# Fitting a minibinder to a Pseudomonadaceae chemotaxis protein

A surface made largely of loops poses a mixed chemical problem: its hydrophobic side chains need covering, while its exposed backbone needs hydrogen-bond partners. The target here, a chemotaxis protein from Pseudomonadaceae (possibly a single domain of it), presents such a site to a 63-residue binder. All structures and outcomes below come from computation, and none from experiment.

Target sequence: MTAPRFLMPGEYLFGQHPDPVVTLLGSCVAVVLWHPRRRLLAVSHFVVPGGAFERDDTRSGEAVFARLQQDMVRHCTAPDDYRKGIYGGGTCLQPGRPGSLQIGLKNIAFAREQFDRLGWRVDDQQVGGMGYRRLTLDGRDGQWVCQSFTATNPLEHTA

Starting binder: MTLREYVLSIFKEKGIKHNKTVSFEFEGKEYLAVFLFDEFDGKKIVLVDVYSKDGFTSFAFFD

Here is the predicted structure of the unmutated complex.
């Protein structure tokens, strides 16, 4: 019986990973890749598009996309070989239309812009909206489930 | 002391001024706080996403 790996924000994996992977997504975005013939799973969890961390720090989306490209090359694969998904970028802040909580939206836009720039197909996406998500991935058969949870209360001012 | 109060104390004690992640332990359980600076209605805010292996919570405050 194999315990799941919990992928925390900023962590990154790319390879044959038969153990389950679980990650939770607030305003962060996960990019998931699956190569069915090679059984290669990529899971990432970036918190900002860039600028906040060292260049190769996968807490940034820039680093994530650089690493995904490098690892595809290292495994002698092409982007079209992978099924690809984008998940996350939600908000637990309420309500109406503040239009000013931008971190989740910026992460989503960044991931989509990188997909467009690289010519990558988006095979599935579950992004934005209220609440957070849990992504559960099975690296043996490339199945994954994205569950959404609604935030119940807004957060308040503090000193 | 609540988890929220503890995370706010980390923000203040560490003098967090830009996007940052902080690992910590609270009541025997491990967490990661993700501090993200943003704007709401023209005012600076800090969004905090707090992760553990079995849970997620989030809150925000004006900077």
């Amino acid at each position: 019986m194999t315990a799941p790996r919990f992928l925390m924000p900023g962590e990154y994996l790319f390879g044959q990973h038969p153990d389950p992977v679980v990650t939770l997504l607030g305003s962060c975005v996960a990019v998931v890749l699956w190569h069915p013939r090679r059984r290669l799973l990529a899971v990432s969890h970036f918190v900002v598009p860039g600028g906040a961390f060292e260049r190769d720090d996968t807490r940034s989306g820039e680093a994530v996309f650089a690493r995904l490209q490098q690892d595809m090359v290292r495994h002698c694969t092409a982007p079209d070989d992978y099924r690809k998904g984008i998940y996350g970028g939600g908000t637990c802040l309420q309500p109406g239309r503040p239009g000013s909580l931008q971190i989740g939206l910026k992460n989503i836009a960044f991931a989509r812009e990188q997909f467009d720039r690289l010519g990558w197909r988006v095979d599935d996406q579950q992004v934005g909206g209220m609440g957070y998500r849990r992504l559960t991935l099975d690296g043996r058969d490339g199945q994954w489930v994205c569950q959404s949870f609604t935030a119940t209360n807004p957060l308040e001012h503090t000193a | 002391m609540t988890l929220r109060e503890y995370v706010l104390s980390i923000f203040k004690e560490k003098g967090i001024k830009h996007n940052k992640t902080v690992s910590f332990e609270f009541e025997g359980k491990e967490y990661l706080a993700v501090f993200l600076f943003d704007e709401f209605d023209g005012k600076k805010i800090v969004l905090v996403d707090v992760y553990s292996k079995d849970g997620f919570t989030s809150f925000a405050f004006f900077d």

The binder meets the target mainly through its strands. Each step alters the parent sequence, meaning the best design so far, and is judged against it. Changes always refer to binder residues.

## Step 1: G55V and F59S

The modelled interaction gets much weaker. Both strand 4 positions only graze the target, before and after. Elsewhere, binder R4 loses its salt bridge to target E156, while binder D38 gains one to target K106. These contacts explain little, and neither change can be blamed alone.

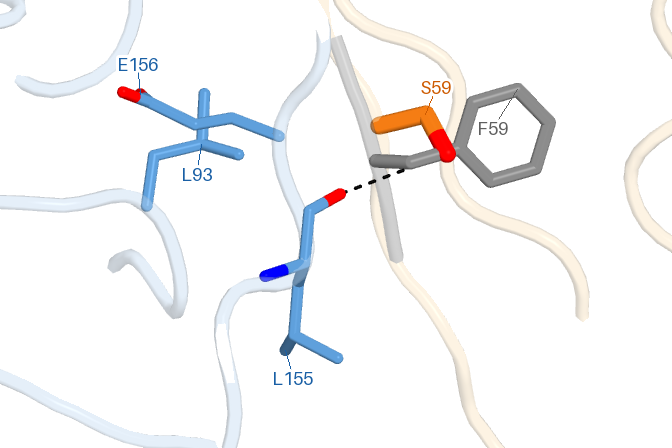
F59S near target L93, L155 and E156, with the old side chain gray, the new one orange and target residues blue. These views use one predicted model apiece and draw its polar contacts as dashes; the text counts only contacts that most of the models share.

## Step 2: D49Y and F56V

This pair is predicted to be severely damaging, and the binder adopts a different pose. On strand 3, D49 hydrogen-bonds to the side chain and backbone of target S27, whereas the bulkier tyrosine lies against G26 and C28. On strand 4, F56 covers target G26 and Y132, but valine ends up at I103.

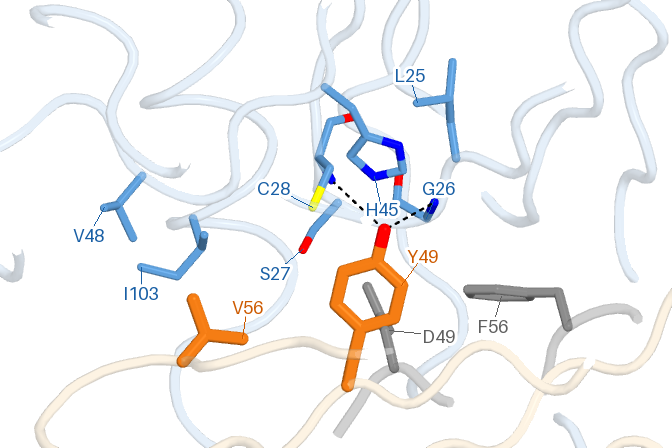
D49Y and F56V with target G26, S27, C28 and I103.

## Step 3: F56M

The modelled interface deteriorates sharply. Methionine still reaches target G26 and Y132 and adds L24, so lost contacts are not the explanation. A flat, rigid ring probably fits over glycine better than a flexible chain does.

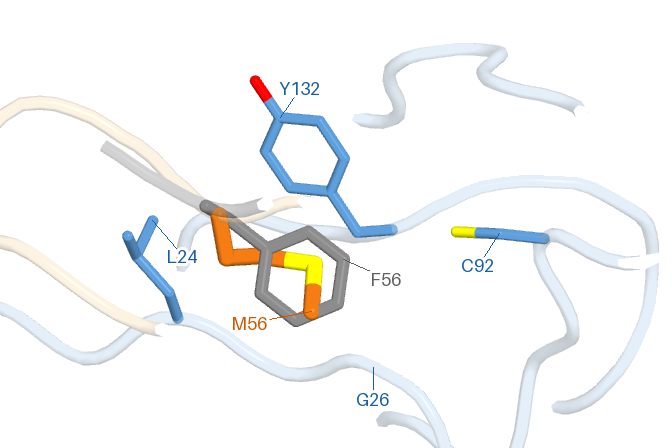
F56M with target L24, G26 and Y132.

## Step 4: Y51D and S58R

The prediction is far poorer, with no reliable placement of the binder. In the parent sequence, Y51 on strand 3 nestles among target M8, P9, L24 and H45 and hydrogen-bonds to the G26 backbone, while S58 on strand 4 rests against C92. Either charging the tyrosine's largely nonpolar niche or crowding C92 could be responsible.

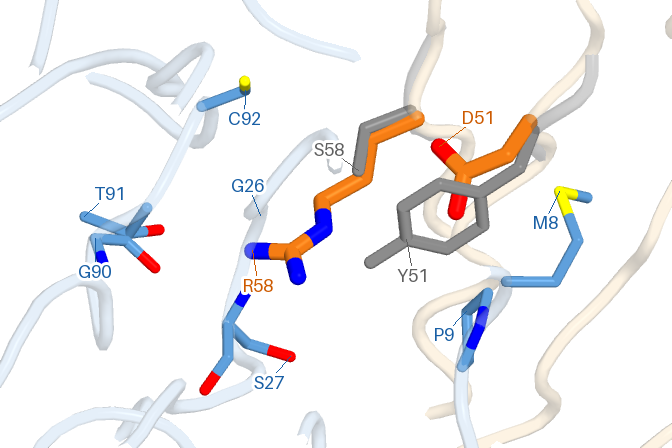
Y51D and S58R laid onto the parent's pose, with target M8, P9, G26 and C92.

## Step 5: K20E and F62H

The modelled interaction weakens. On strand 1, K20 hardly reaches target F53, and glutamate forms a new salt bridge with target R59. On strand 4, however, histidine gives up the packing of F62 against target H157. That loss may outweigh the added charge pair.

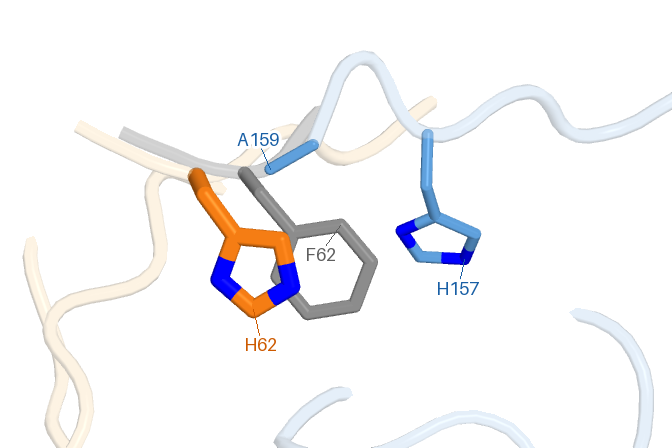
F62H with target H157 and A159.

## Step 6: F40Y

This change is predicted to be advantageous and enters the parent sequence. F40, on strand 2, only brushes target S100. Tyrosine settles against target L93, Q94, P95, G96 and L155, and hydrogen-bonds to the backbone of Q94 and P95. Its added hydroxyl probably anchors the ring on this loop. Nearby, binder D41 engages target G96 and R97, and binder D38 pairs with target K106.

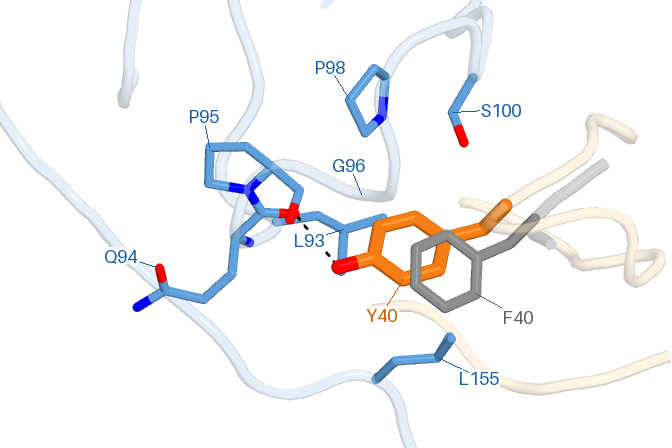
F40Y with target L93, Q94, P95, G96 and L155.

## Step 7: F11A and F62W

Together these are predicted to be highly damaging. Position 11, in the helix, has no lasting target contact with either residue, though shrinking it might loosen the binder's fold. In the new parent sequence, F62 lies against target L155 and H157 and pairs backbone to backbone with E156. Tryptophan abandons all this for R97, perhaps because it is too large.

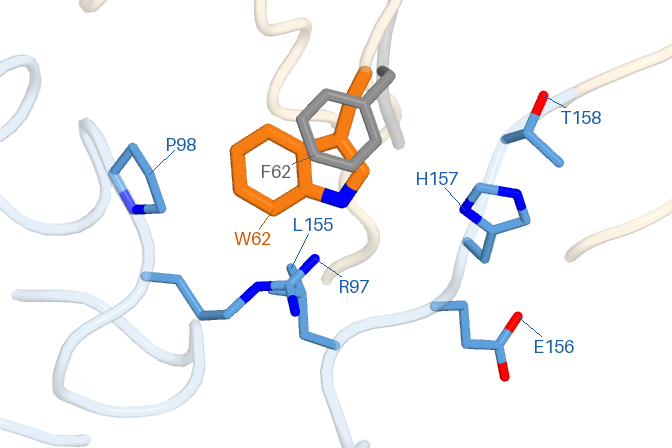
F62W with target R97, L155, E156 and H157.

## Step 8: L36R and D38N

The modelled interaction becomes much weaker. On strand 2, arginine retains leucine's contact with target I103 and adds hydrogen bonds to S27 and the V47 backbone. Asparagine bonds to target Q102 but loses aspartate's salt bridge to K106 and its bond to the I103 backbone. Binder Y40 also loses part of its hold.

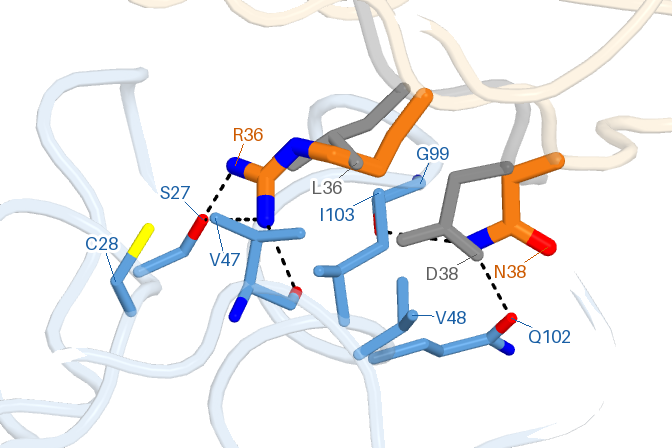
L36R and D38N with target S27, V47, Q102 and I103.

## Step 9: A60R

The modelled interface deteriorates greatly and the pose shifts. A60, on strand 4, touches target L93 while its backbone bonds to that of E156. Arginine keeps L93 and reaches the Q94 backbone, but the E156 pairing disappears, suggesting too little room for a long side chain.

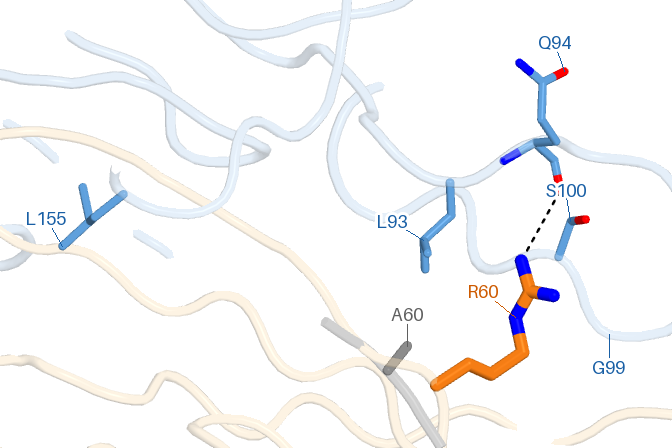
A60R with target L93, Q94 and L155.

## Step 10: F61I

This change is predicted to be damaging. The F61 ring on strand 4 spans target E156, T158 and A159, while isoleucine reaches only T158. Binder Y40 also slips from target Q94, P95 and G96. Hydrophobicity alone seems insufficient without the ring's breadth.

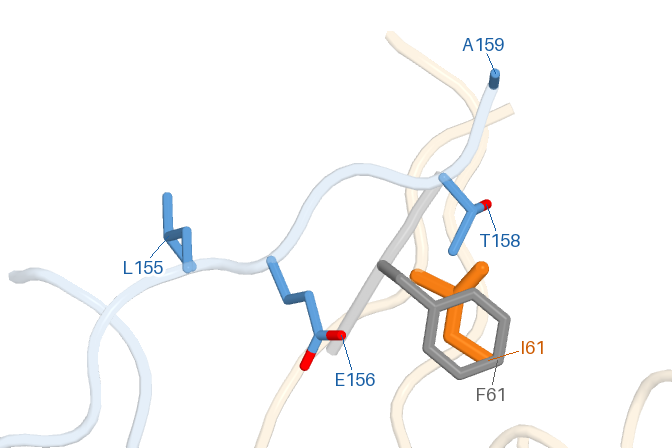
F61I with target E156, T158 and A159.

## Step 11: L36Q

The predicted interaction is far weaker. Glutamine keeps target I103 and, like arginine, hydrogen-bonds to S27 and the V47 backbone, yet binder Y40 again loses target L93 and its bond to Q94. The new bonds apparently cannot repay placing a polar group beside hydrophobic side chains.

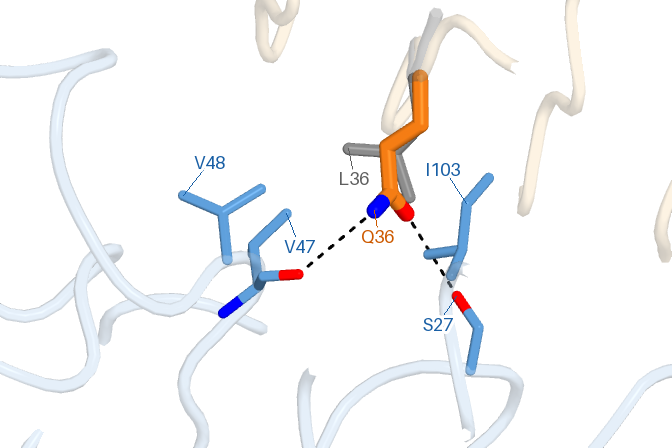
L36Q with target S27, V47 and I103.

## Step 12: G55E and F62Y

The modelled interface improves, and both changes join the parent sequence. Glutamate, like glycine, merely skims target L24, and tyrosine preserves phenylalanine's contacts with target L155, E156 and H157. The visible gain is at binder D54, which now touches target F6 and forms a salt bridge with R134. The neighbouring G55E may reposition it, but neither change is tested alone.

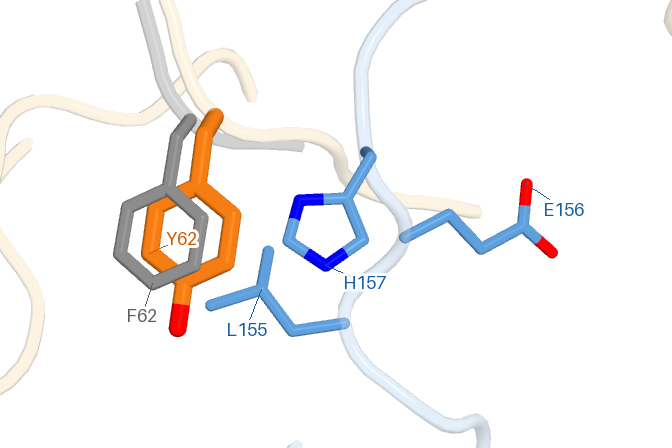
F62Y with target L155, E156 and H157.

## Step 13: L32I and L36F

The modelled interaction gets weaker. On strand 2, position 32 trades target P9 for M8, and phenylalanine at 36 extends beyond I103 to V47 and V48. Meanwhile, binder D38 stops packing against target I103, and binder D54 loses its salt bridge. The altered shapes may disturb the surrounding fit.

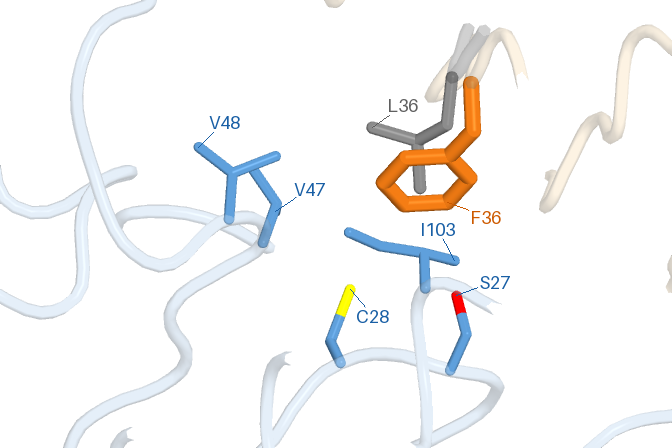
L36F with target V47, V48 and I103.

## Step 14: A60N

A large deterioration is predicted, along with a shifted pose. Asparagine hydrogen-bonds to target Q94 but loses alanine's L93 contact and backbone pairing with E156. As with arginine, a larger polar residue seems to displace the strand.

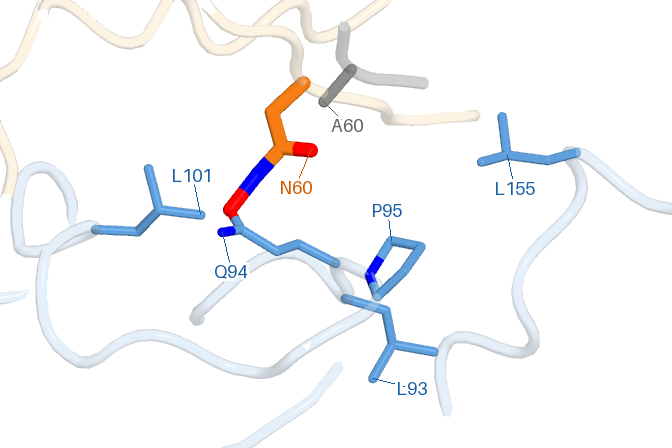
A60N with target L93, Q94 and L155.

## Step 15: Y51L and F56W

The pair is predicted to be severely damaging, leaving no dependable pose. Leucine lacks the hydroxyl that lets Y51 bond to the target G26 backbone, and tryptophan may overfill the space F56 occupies by target L24, G26 and Y132. Their separate effects are unknown.

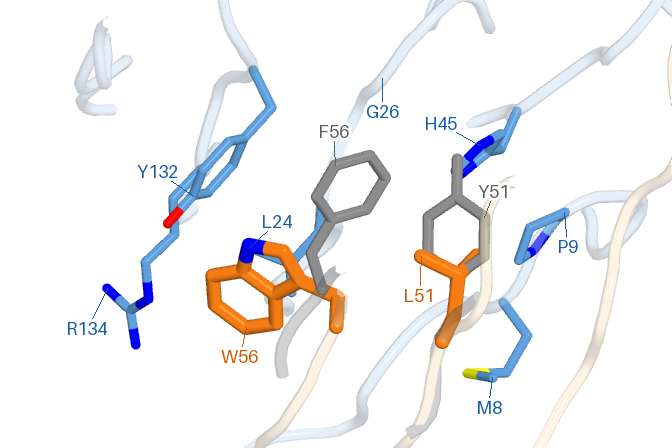
Y51L and F56W laid onto the parent's pose, with target M8, P9, L24, G26 and Y132.

## Step 16: L36D

The modelled interface deteriorates steeply. Aspartate still touches target I103, but neighbouring binder D38 loses both its packing and its hydrogen bond there. A carboxylate is probably costly against this nonpolar patch, especially beside another negative charge.

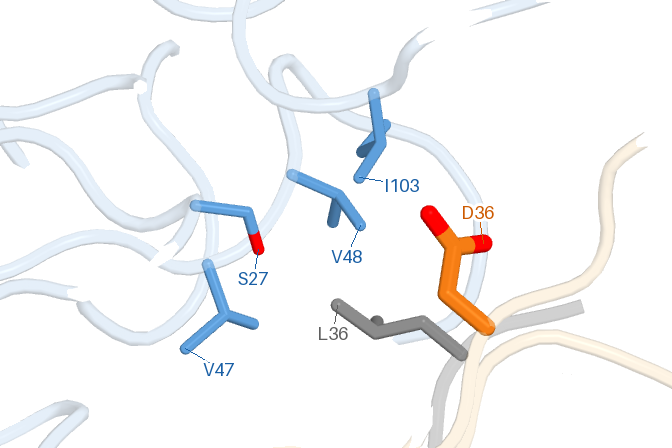
L36D with target V47, V48 and I103.

## Step 17: E39K and S58K

The modelled interaction weakens greatly. On strand 2, E39 scarcely meets target L101, whereas lysine makes a backbone hydrogen bond to it. At 58, lysine retains serine's contacts with target C92 and N153. Although binder D38 no longer packs against target I103, the contacts do not explain so large a decline.

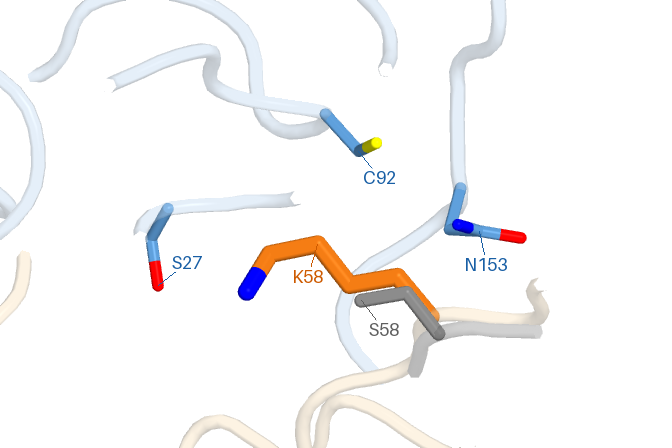
S58K with target S27, C92 and N153.

## Step 18: Y62R

This change is predicted to be strongly damaging. Arginine keeps tyrosine's contacts with target L155, E156 and H157, but binder Y40 and D41 release target G96, and D41 loses its bond to R97. A flexible cation may fit less well than a six-membered aromatic ring, and could repel target R97.

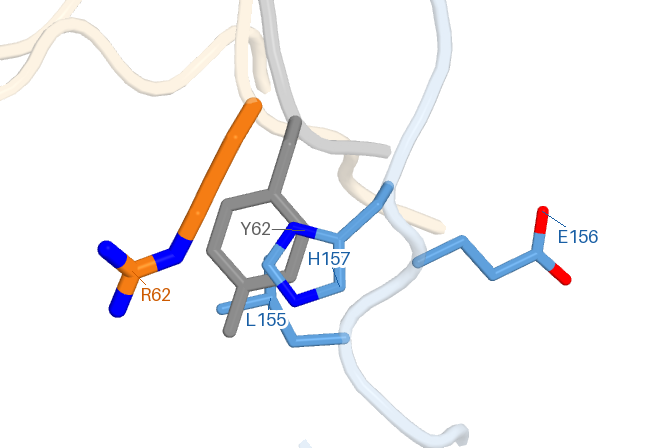
Y62R with target L155, E156 and H157.

## The resulting design

The best design carries F40Y, G55E and F62Y. Its modelled interaction is much stronger than that of the starting binder, and the interface is predicted with confidence.

Final binder: MTLREYVLSIFKEKGIKHNKTVSFEFEGKEYLAVFLFDEYDGKKIVLVDVYSKDEFTSFAFYD

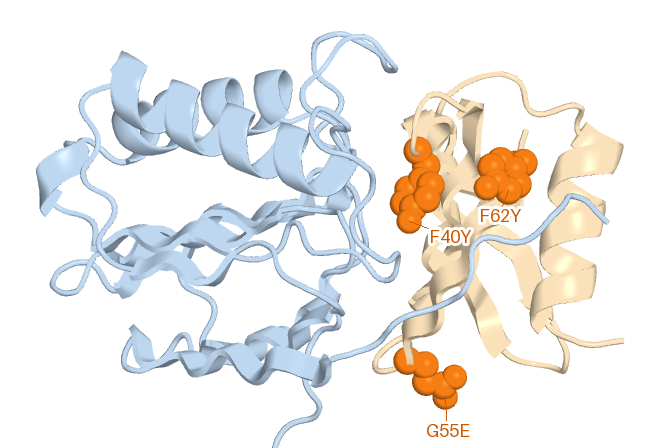
The final complex, with the target pale blue, the binder pale orange and side chains that differ from the start as orange spheres.

## What this target asks of a binder

The predictions favor aromatic rings matched to particular patches: binder Y40 on the target's L93–G96 loop, F56 over G26 and Y132, F61 along E156 and T158, and tyrosine or phenylalanine at 62 against L155 and H157. They also favor leucine at 36 beside target I103, and a small alanine at 60, where the backbone pairs with target E156.

Paired changes give less certain support for keeping binder Y51 near target P9 and G26, D49 at target S27, D38 at target K106, and a small S58 at target C92. E55 is favored only as tested, together with Y62.

The predictions argue against polar or charged residues at 36, larger polar ones at 60, nonaromatic replacements at 56 and 61, and arginine at 62. A new hydrogen bond appears useful when it supports the existing packing, and seldom when that packing must give way.